# Editing a nanobody against a Methylococcus STAS domain protein

The target is a STAS domain protein from Methylococcus.

Target sequence: MRPAAGQKRVFVLREEAPGRYSVRGELTFTTAPAALKETLPLFRTRNGVAIDLRGVERADSAGIALLIEWVRLARKRGVSLRLENMPAQVENLVRVSGTGVLLASCSGAASQTTDTELHG

Starting nanobody, numbered sequentially along the chain: QVQLQESGGGLVQAGGSLRLSCTTSGRGFILLALSWFRQAPGEEREFVGAIKAARGRTDYADSVKGRFTISRDNAKNTFYLQMNSLKTEDTAVYYCAALVLDPSGKPSLALYWGQGTQVTVSS

The two are predicted to dock like this:
Amino acid sequence: MRPAAGQKRVFVLREEAPGRYSVRGELTFTTAPAALKETLPLFRTRNGVAIDLRGVERADSAGIALLIEWVRLARKRGVSLRLENMPAQVENLVRVSGTGVLLASCSGAASQTTDTELHG
Amino acid sequence: QVQLQESGGGLVQAGGSLRLSCTTSGRGFILLALSWFRQAPGEEREFVGAIKAARGRTDYADSVKGRFTISRDNAKNTFYLQMNSLKTEDTAVYYCAALVLDPSGKPSLALYWGQGTQVTVSS
């Protein structure tokens, strides 16, 4: 059986305008750690950050954890954040994983858990 | 788009009380949570408390638990932070922040901040 190693497991971040970014590719176990590191500088601005998710073609629970971490960083830094144009597979994962995980991340760091054990 | 406006800040003596307001405006969004943060000079923003929109559950930082209460008035699209037994270490700029979902078309999740209101507690 030919492995699927030929497909690229990539994350591409592009600045479309000041404070406006697009992402393409995957938000998955394979890409999320590097994606987090690449996106950290975006949250050092005093302006808002918009990240257009239209180009995300795959996502899994690690990708949802990345979105949660972006929200947490925005809260910590006082940065307004928009996660725009969620594709259906991202929206479905947010819904299946439970809006409660996102709300817990927004309610306070001291009283919440963000580990993926809650994602079924 | 959602806009947030804080009000009610000012100078108050230690032991006193103050009520902050956060008025939300905008259409076509679902509020998920409304939070209060504060920031003293040279520090990162510190979580104070939040109210989850779906069921109204509140959560507070240990430093303010028992002294601060979050409530809302849906008819006025306004959230309140009641601050009692104020201490000089409560001096900060207080911000409200809203986590919202715009479900139209392809959904968007957004975190918005108000402009902040100064609270100064004198001894």
């Amino acid at each position: 059986m030919r492995p699927a190693a030929g497909q690229k497991r990539v994350f591409v971040l592009r600045e479309e305008a000041p404070g406006r970014y697009s992402v393409r590719g995957e938000l998955t176990f394979t890409t999320a750690p590097a994606a987090l590191k690449e996106t950290l500088p975006l949250f050092r601005t005093r302006n808002g950050v918009a990240i257009d998710l239209r180009g995300v073609e795959r996502a899994d629970s690690a990708g949802i954890a990345l979105l949660i971490e972006w929200v947490r960083l925005a809260r910590k830094r006082g940065v307004s954040l928009r996660l725009e144009n969620m594709p259906a597979q991202v929206e479905n994962l947010v819904r299946v994983s439970g809006t409660g995980v996102l709300l817990a991340s927004c309610s306070g760091a001291a009283s919440q858990t963000t580990d993926t054990e809650l994602h079924g | 788009q959602v806009q947030l406006q804080e009000s009610g800040g000012g100078l108050v003596q230690a032991g006193g009380s103050l009520r902050l307001s956060c008025t939300t405006s905008g259409r076509g969004f679902i509020l998920l949570a409304l939070s209060w943060f504060r920031q003293a000079p040279g520090e990162e923003r510190e979580f104070v408390g939040a109210i989850k929109a779906a069921r109204g559950r509140t959560d507070y930082a240990d430093s303010v638990k028992g002294r601060f209460t979050i409530s809302r008035d849906n008819a006025k699209n306004t959230f309140y932070l009641q601050m009692n037994s104020l201490k000089t270490e409560d001096t900060a700029v207080y911000y409200c922040a809203a986590l919202v979902l715009d479900p139209s078309g392809k959904p968007s999740l957004a975190l918005y901040w108000g402009q902040g209101t100064q609270v100064t507690v004198s001894s």

All structures and binding effects here are computed predictions that experiments would have to confirm.

## A33E

We begin in the binder's CDR1 with A33E, which is predicted to stabilize the complex greatly. The starting nanobody cannot be placed reliably on the target, whereas this one docks with Glu33 in a salt bridge to the target's Arg75. A carboxylate can pair with that positive charge as alanine cannot, which plausibly anchors the binder. This design becomes the current lead.

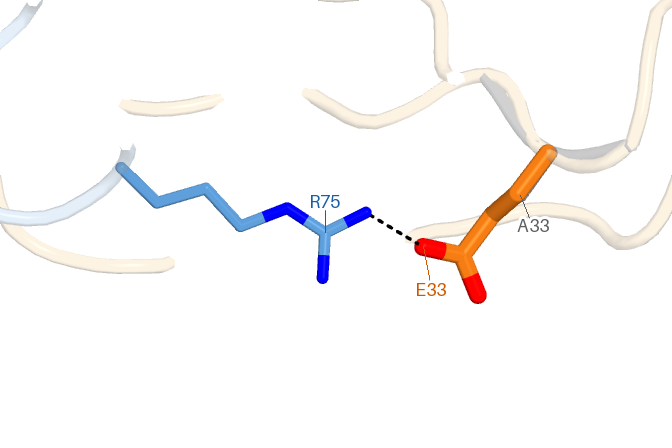
A33E beside target Arg75, with the old binder laid onto the new pose (old side chain gray, new one orange, target residues blue). Here and below, any dashes link polar atoms that lie close in one sampled model; the text goes by what most predictions agree on, which may be fewer bonds.

## E33D and Y112F

Next we combine E33D with Y112F in CDR3, and the design scores about level with the current lead. The shorter Asp33 still reaches the target's Arg75 and also rests against its Leu103. Tyr112 only brushes target Ser80 and Arg82, and Phe112 makes no lasting contact. Either acid seems able to supply the bridge, and neither edit is kept.

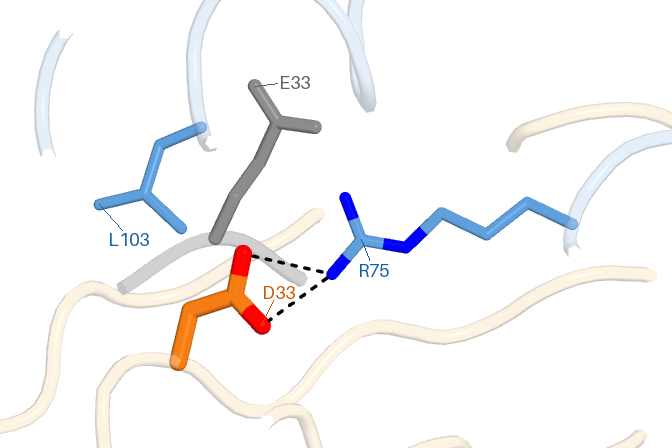
E33D with target Arg75 and Leu103.

## S35Y and L111Y

S35Y in CDR1 and L111Y in CDR3 together have a strongly negative predicted effect. In the current lead, Ser35 grazes target Arg75, while Leu111 nestles against Ala74 and Arg75 and pairs its backbone with the target's Leu81. With both tyrosines, the binder has no dependable placement. The rings may crowd the space around Arg75, though we cannot blame either one separately.

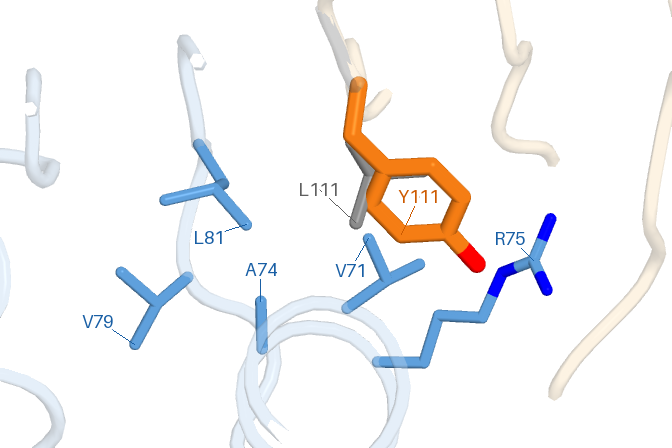
L111Y laid onto the earlier design's pose, with target Val71, Ala74, Arg75, Val79 and Leu81.

## K106G

K106G, in CDR3, leaves predicted stability essentially unchanged. Lys106 leans on the target's Asn85, which glycine only skims. The binder shifts, and its Leu109 picks up contact with target Met86. The lysine side chain looks dispensable, but the current lead stays as it is.

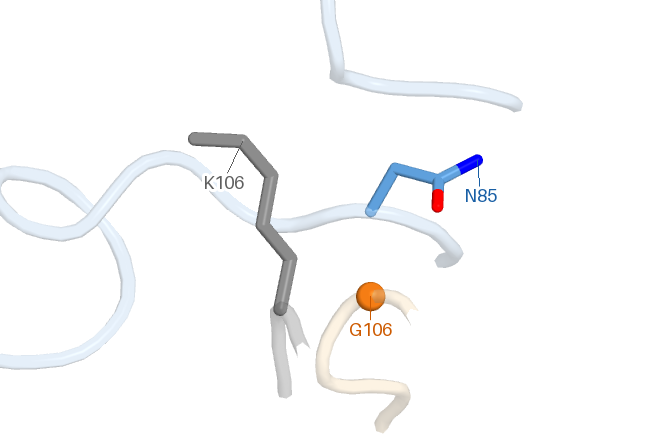
K106G near target Asn85, with the old binder laid onto the new pose.

## L99N

The CDR3 edit L99N scores far below the current lead. Direct contacts say little about why: Leu99 has only a glancing contact with target Arg75, and Asn99 has similarly faint ones with Arg75 and Ala104. However, the binder moves, and its Leu109 trades the target's Leu83 for Met86. Perhaps leucine helps seat the loop in a way a polar amide cannot.

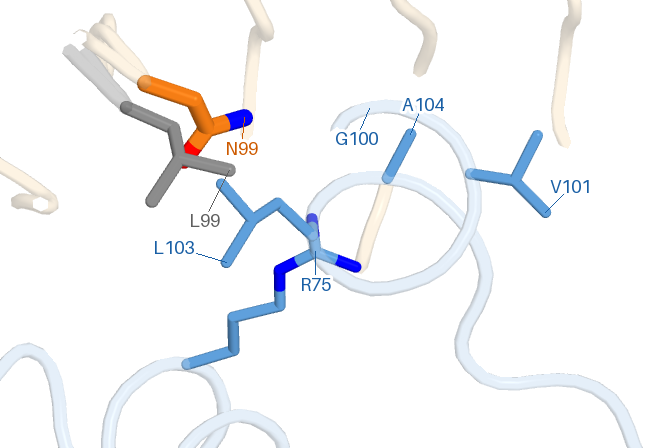
L99N with target Arg75, Gly100, Val101, Leu103 and Ala104.

## E33Y

Back in CDR1, E33Y is predicted to destabilize the complex severely. Tyr33 lies against target Leu103, but the salt bridge to Arg75 is gone. In the altered pose, binder Ser35 gains a hydrogen bond to Arg75, while framework Glu44 loses its salt bridge to target Arg77. Neutral contacts seem a poor exchange for charge pairing on this basic helix.

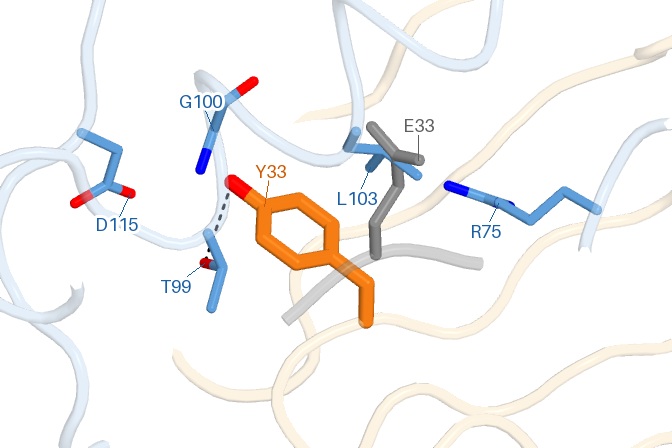
E33Y among target residues including Arg75 and Leu103.

## L32Y and S108L

With L32Y in CDR1 and S108L in CDR3, the design scores far below the current lead. Leu32 has no persistent partner, whereas Tyr32 meets target Gly100 and Leu103. Leu108 rests on target Arg82 and Glu84, giving up serine's hydrogen bond to the backbone of Asn85. Binder Pro107 also loses its backbone hydrogen bond with target Met86. Those losses may outweigh the added packing, although the two edits cannot be separated.

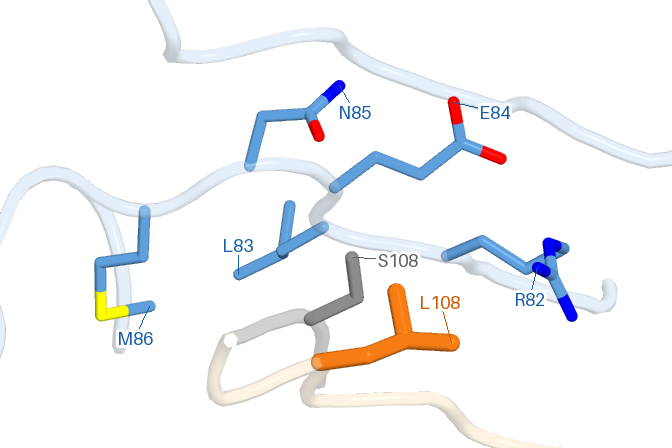
S108L beside the target stretch from Arg82 to Met86.

## S108Y

For S108Y alone, the predicted effect is negative. Like leucine, tyrosine lies across target Arg82 and Glu84 in place of the hydrogen bond to Asn85. The binder shifts, and its Lys106 also comes away from Asn85. This suggests that a small polar side chain fits beside the target's backbone better than a bulky one.

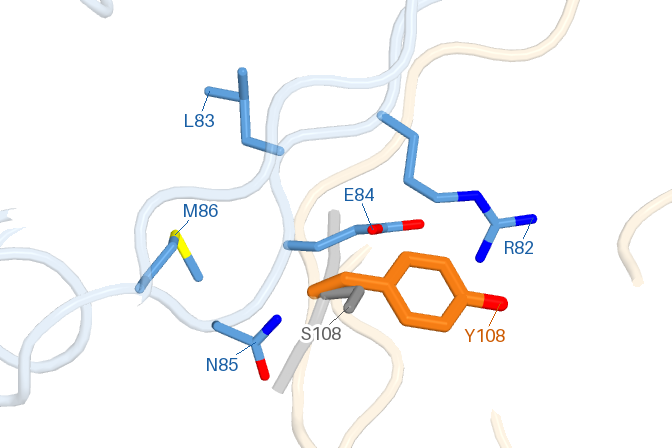
S108Y with target Arg82, Leu83, Glu84, Asn85 and Met86.

## A54G and L99Y

Pairing A54G in CDR2 with L99Y in CDR3 is predicted to destabilize the complex greatly. Ala54 has no consistent contact, and Gly54 just grazes target Thr116 and Glu117. Tyr99 exchanges leucine's faint contact with target Arg75 for packing against Cys106. Binder Leu109 again slides from target Leu83 to Met86, echoing L99N, though this pair cannot tell us which edit is responsible.

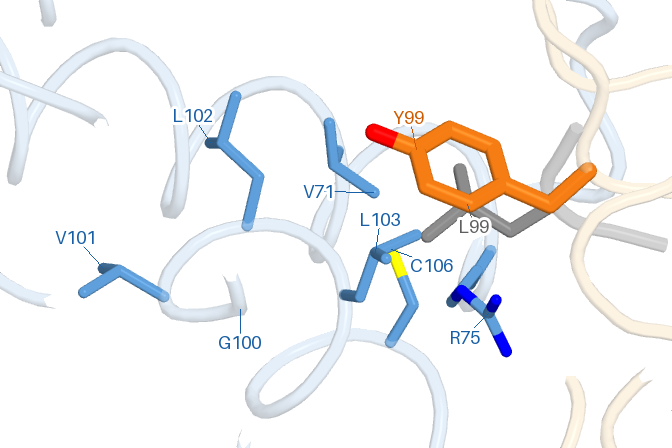
L99Y among target residues including Val71, Arg75 and Cys106.

## A110V

The predicted effect of A110V, in CDR3, is neutral. Alanine and valine both sit against the target's Arg82, even though the pose moves. There appears to be room for the branched side chain but no reward for it, so we keep Ala110.

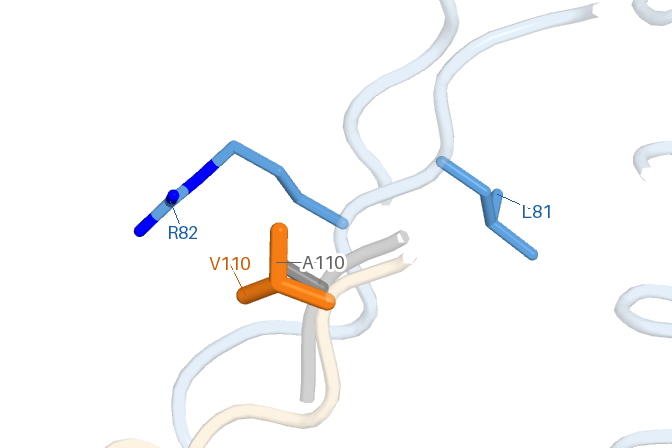
A110V with target Leu81 and Arg82.

## L99Y

On its own, L99Y scores far below the current lead, so it does not need A54G to do harm. This time the ring settles against target Val71, in place of leucine's light touch on Arg75. Once more, binder Leu109 leaves target Leu83 for Met86. A small amide and a large ring thus produce the same rearrangement, suggesting that leucine's shape helps position CDR3.

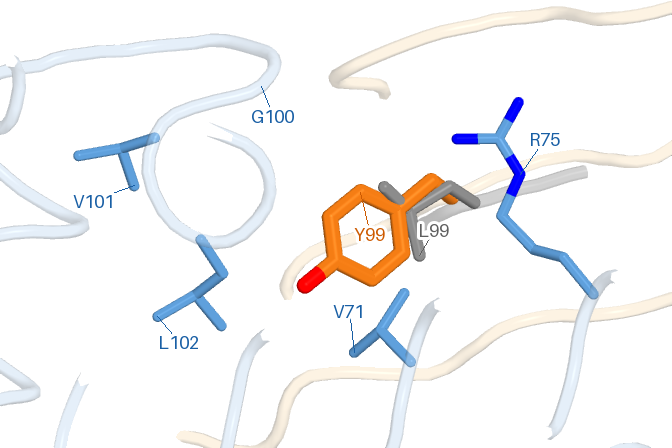
L99Y with target Val71, Arg75, Gly100, Val101 and Leu102.

## L99M and S108R

Two CDR3 edits, L99M and S108R, have a strongly negative predicted effect. The binder no longer docks convincingly, so we have no new contacts to compare with Leu99's brush against target Arg75 or Ser108's hydrogen bond to Asn85. Methionine lacks leucine's branching, and arginine brings bulk and positive charge near the target's Arg82. Either could contribute.

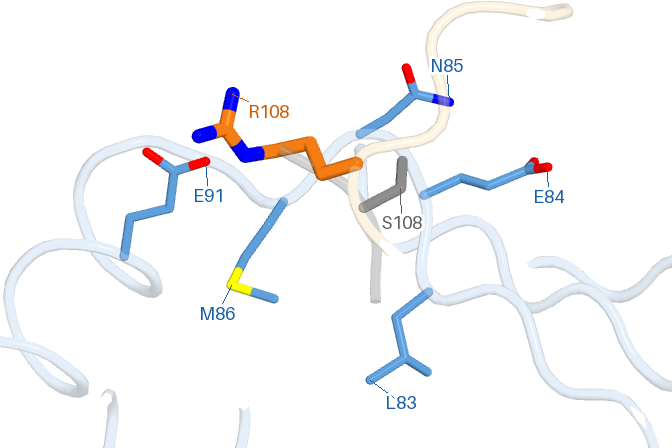
S108R with target Leu83, Glu84, Asn85, Met86 and Glu91.

## P103Y and K106G

Two more CDR3 edits, P103Y and K106G, are predicted to stabilize the complex. Pro103 has no regular partner, but Tyr103 hydrogen-bonds to target Glu91 and Arg95 and lies against Glu91. Gly106 retains only a trace of lysine's contact with target Asn85. As the pose adjusts, binder Ile30 gains packing against target Thr116 and Glu117, and binder Leu99 against Val71.

Since K106G alone is neutral, tyrosine is the likelier cause, its ring carrying a hydroxyl out to a charged helix. Glycine's flexibility may still assist it. Both edits join A33E in the current lead.

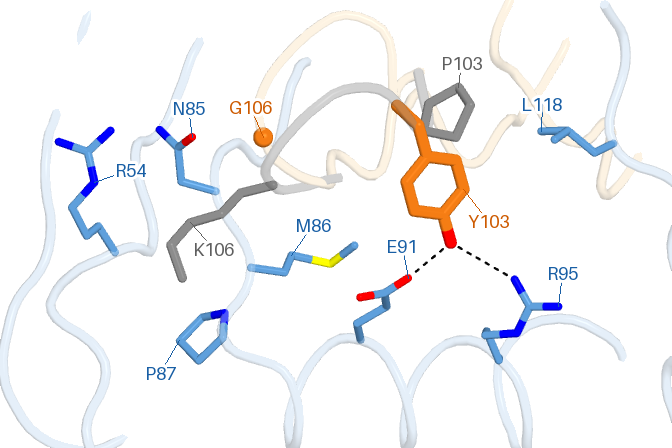
P103Y and K106G with target residues including Asn85, Glu91 and Arg95.

## E33Y alongside Tyr103 and Gly106

Repeated in this background, E33Y scores below the current lead. Tyr33 hydrogen-bonds to the backbone of target Thr99 and contacts Leu102 and Leu103. It gives up the Arg75 salt bridge, and the repositioned binder's Ile30 parts from target Thr116 and Glu117. Again, the charge pair appears to be worth more than the ring's contacts.

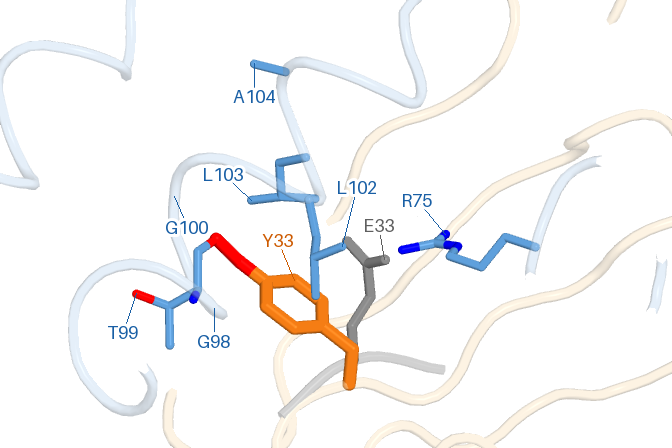
E33Y with target residues including Arg75, Thr99, Leu102 and Leu103.

## L101S

L101S, in CDR3, is predicted to destabilize the complex. Leu101 lightly touches target Met86, Val94 and Arg95, while serine holds no contact. The pose changes and other contacts go: binder Ile30 with target Thr116, Leu99 with Val71, and Tyr103's hydrogen bond to Glu91. Leucine's nonpolar bulk may brace the loop, so that removing it is felt across the interface.

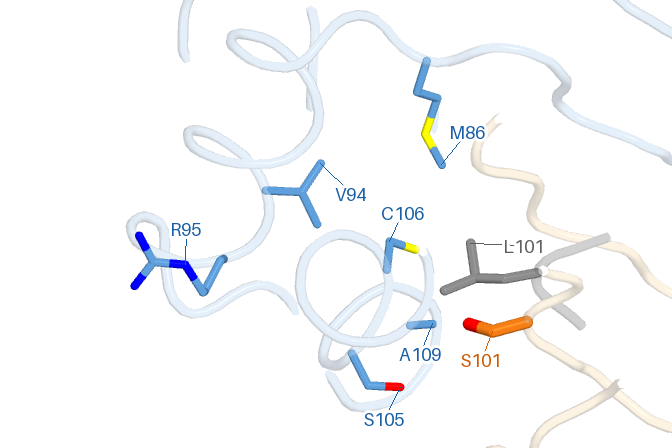
L101S with target residues including Met86, Val94 and Arg95.

## A33E, P103Y and K106G together

The best design overall carries these three edits. It scores far above the start, and its interface is predicted with confidence.

Final sequence: QVQLQESGGGLVQAGGSLRLSCTTSGRGFILLELSWFRQAPGEEREFVGAIKAARGRTDYADSVKGRFTISRDNAKNTFYLQMNSLKTEDTAVYYCAALVLDYSGGPSLALYWGQGTQVTVSS

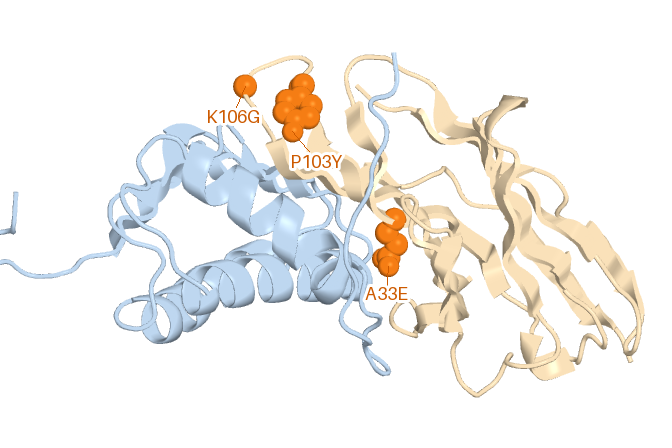
The final complex, with the target pale blue, the binder pale orange, and the changes A33E, P103Y and K106G as orange spheres.

So what does this target want? First, the predictions favor an acid at binder position 33 to pair with target Arg75, with the binder's Phe37, Leu111 and Trp113 packed around that same arginine.

They also favor a CDR3 that pairs backbone to backbone with the target: binder Pro107 with Asn85 and Met86, Leu109 with Leu83, and Leu111 with Leu81. Small, polar Ser108 suits this stretch, and in the final design it joins Asp102 and Tyr112 in polar contacts with target Arg82. Tyrosine at 103, modelled together with Gly106, extends the interface to target Glu91 and Arg95, while binder residues 27 to 30 hold the target's C-terminal tail.

Leucine is preferred at binder positions 99 and 101, despite modest direct contacts, and conservative changes at 110 and 112 appear tolerated. The predictions argue against removing the charge at 33, putting a bulky residue at 108, or placing tyrosines at both 35 and 111.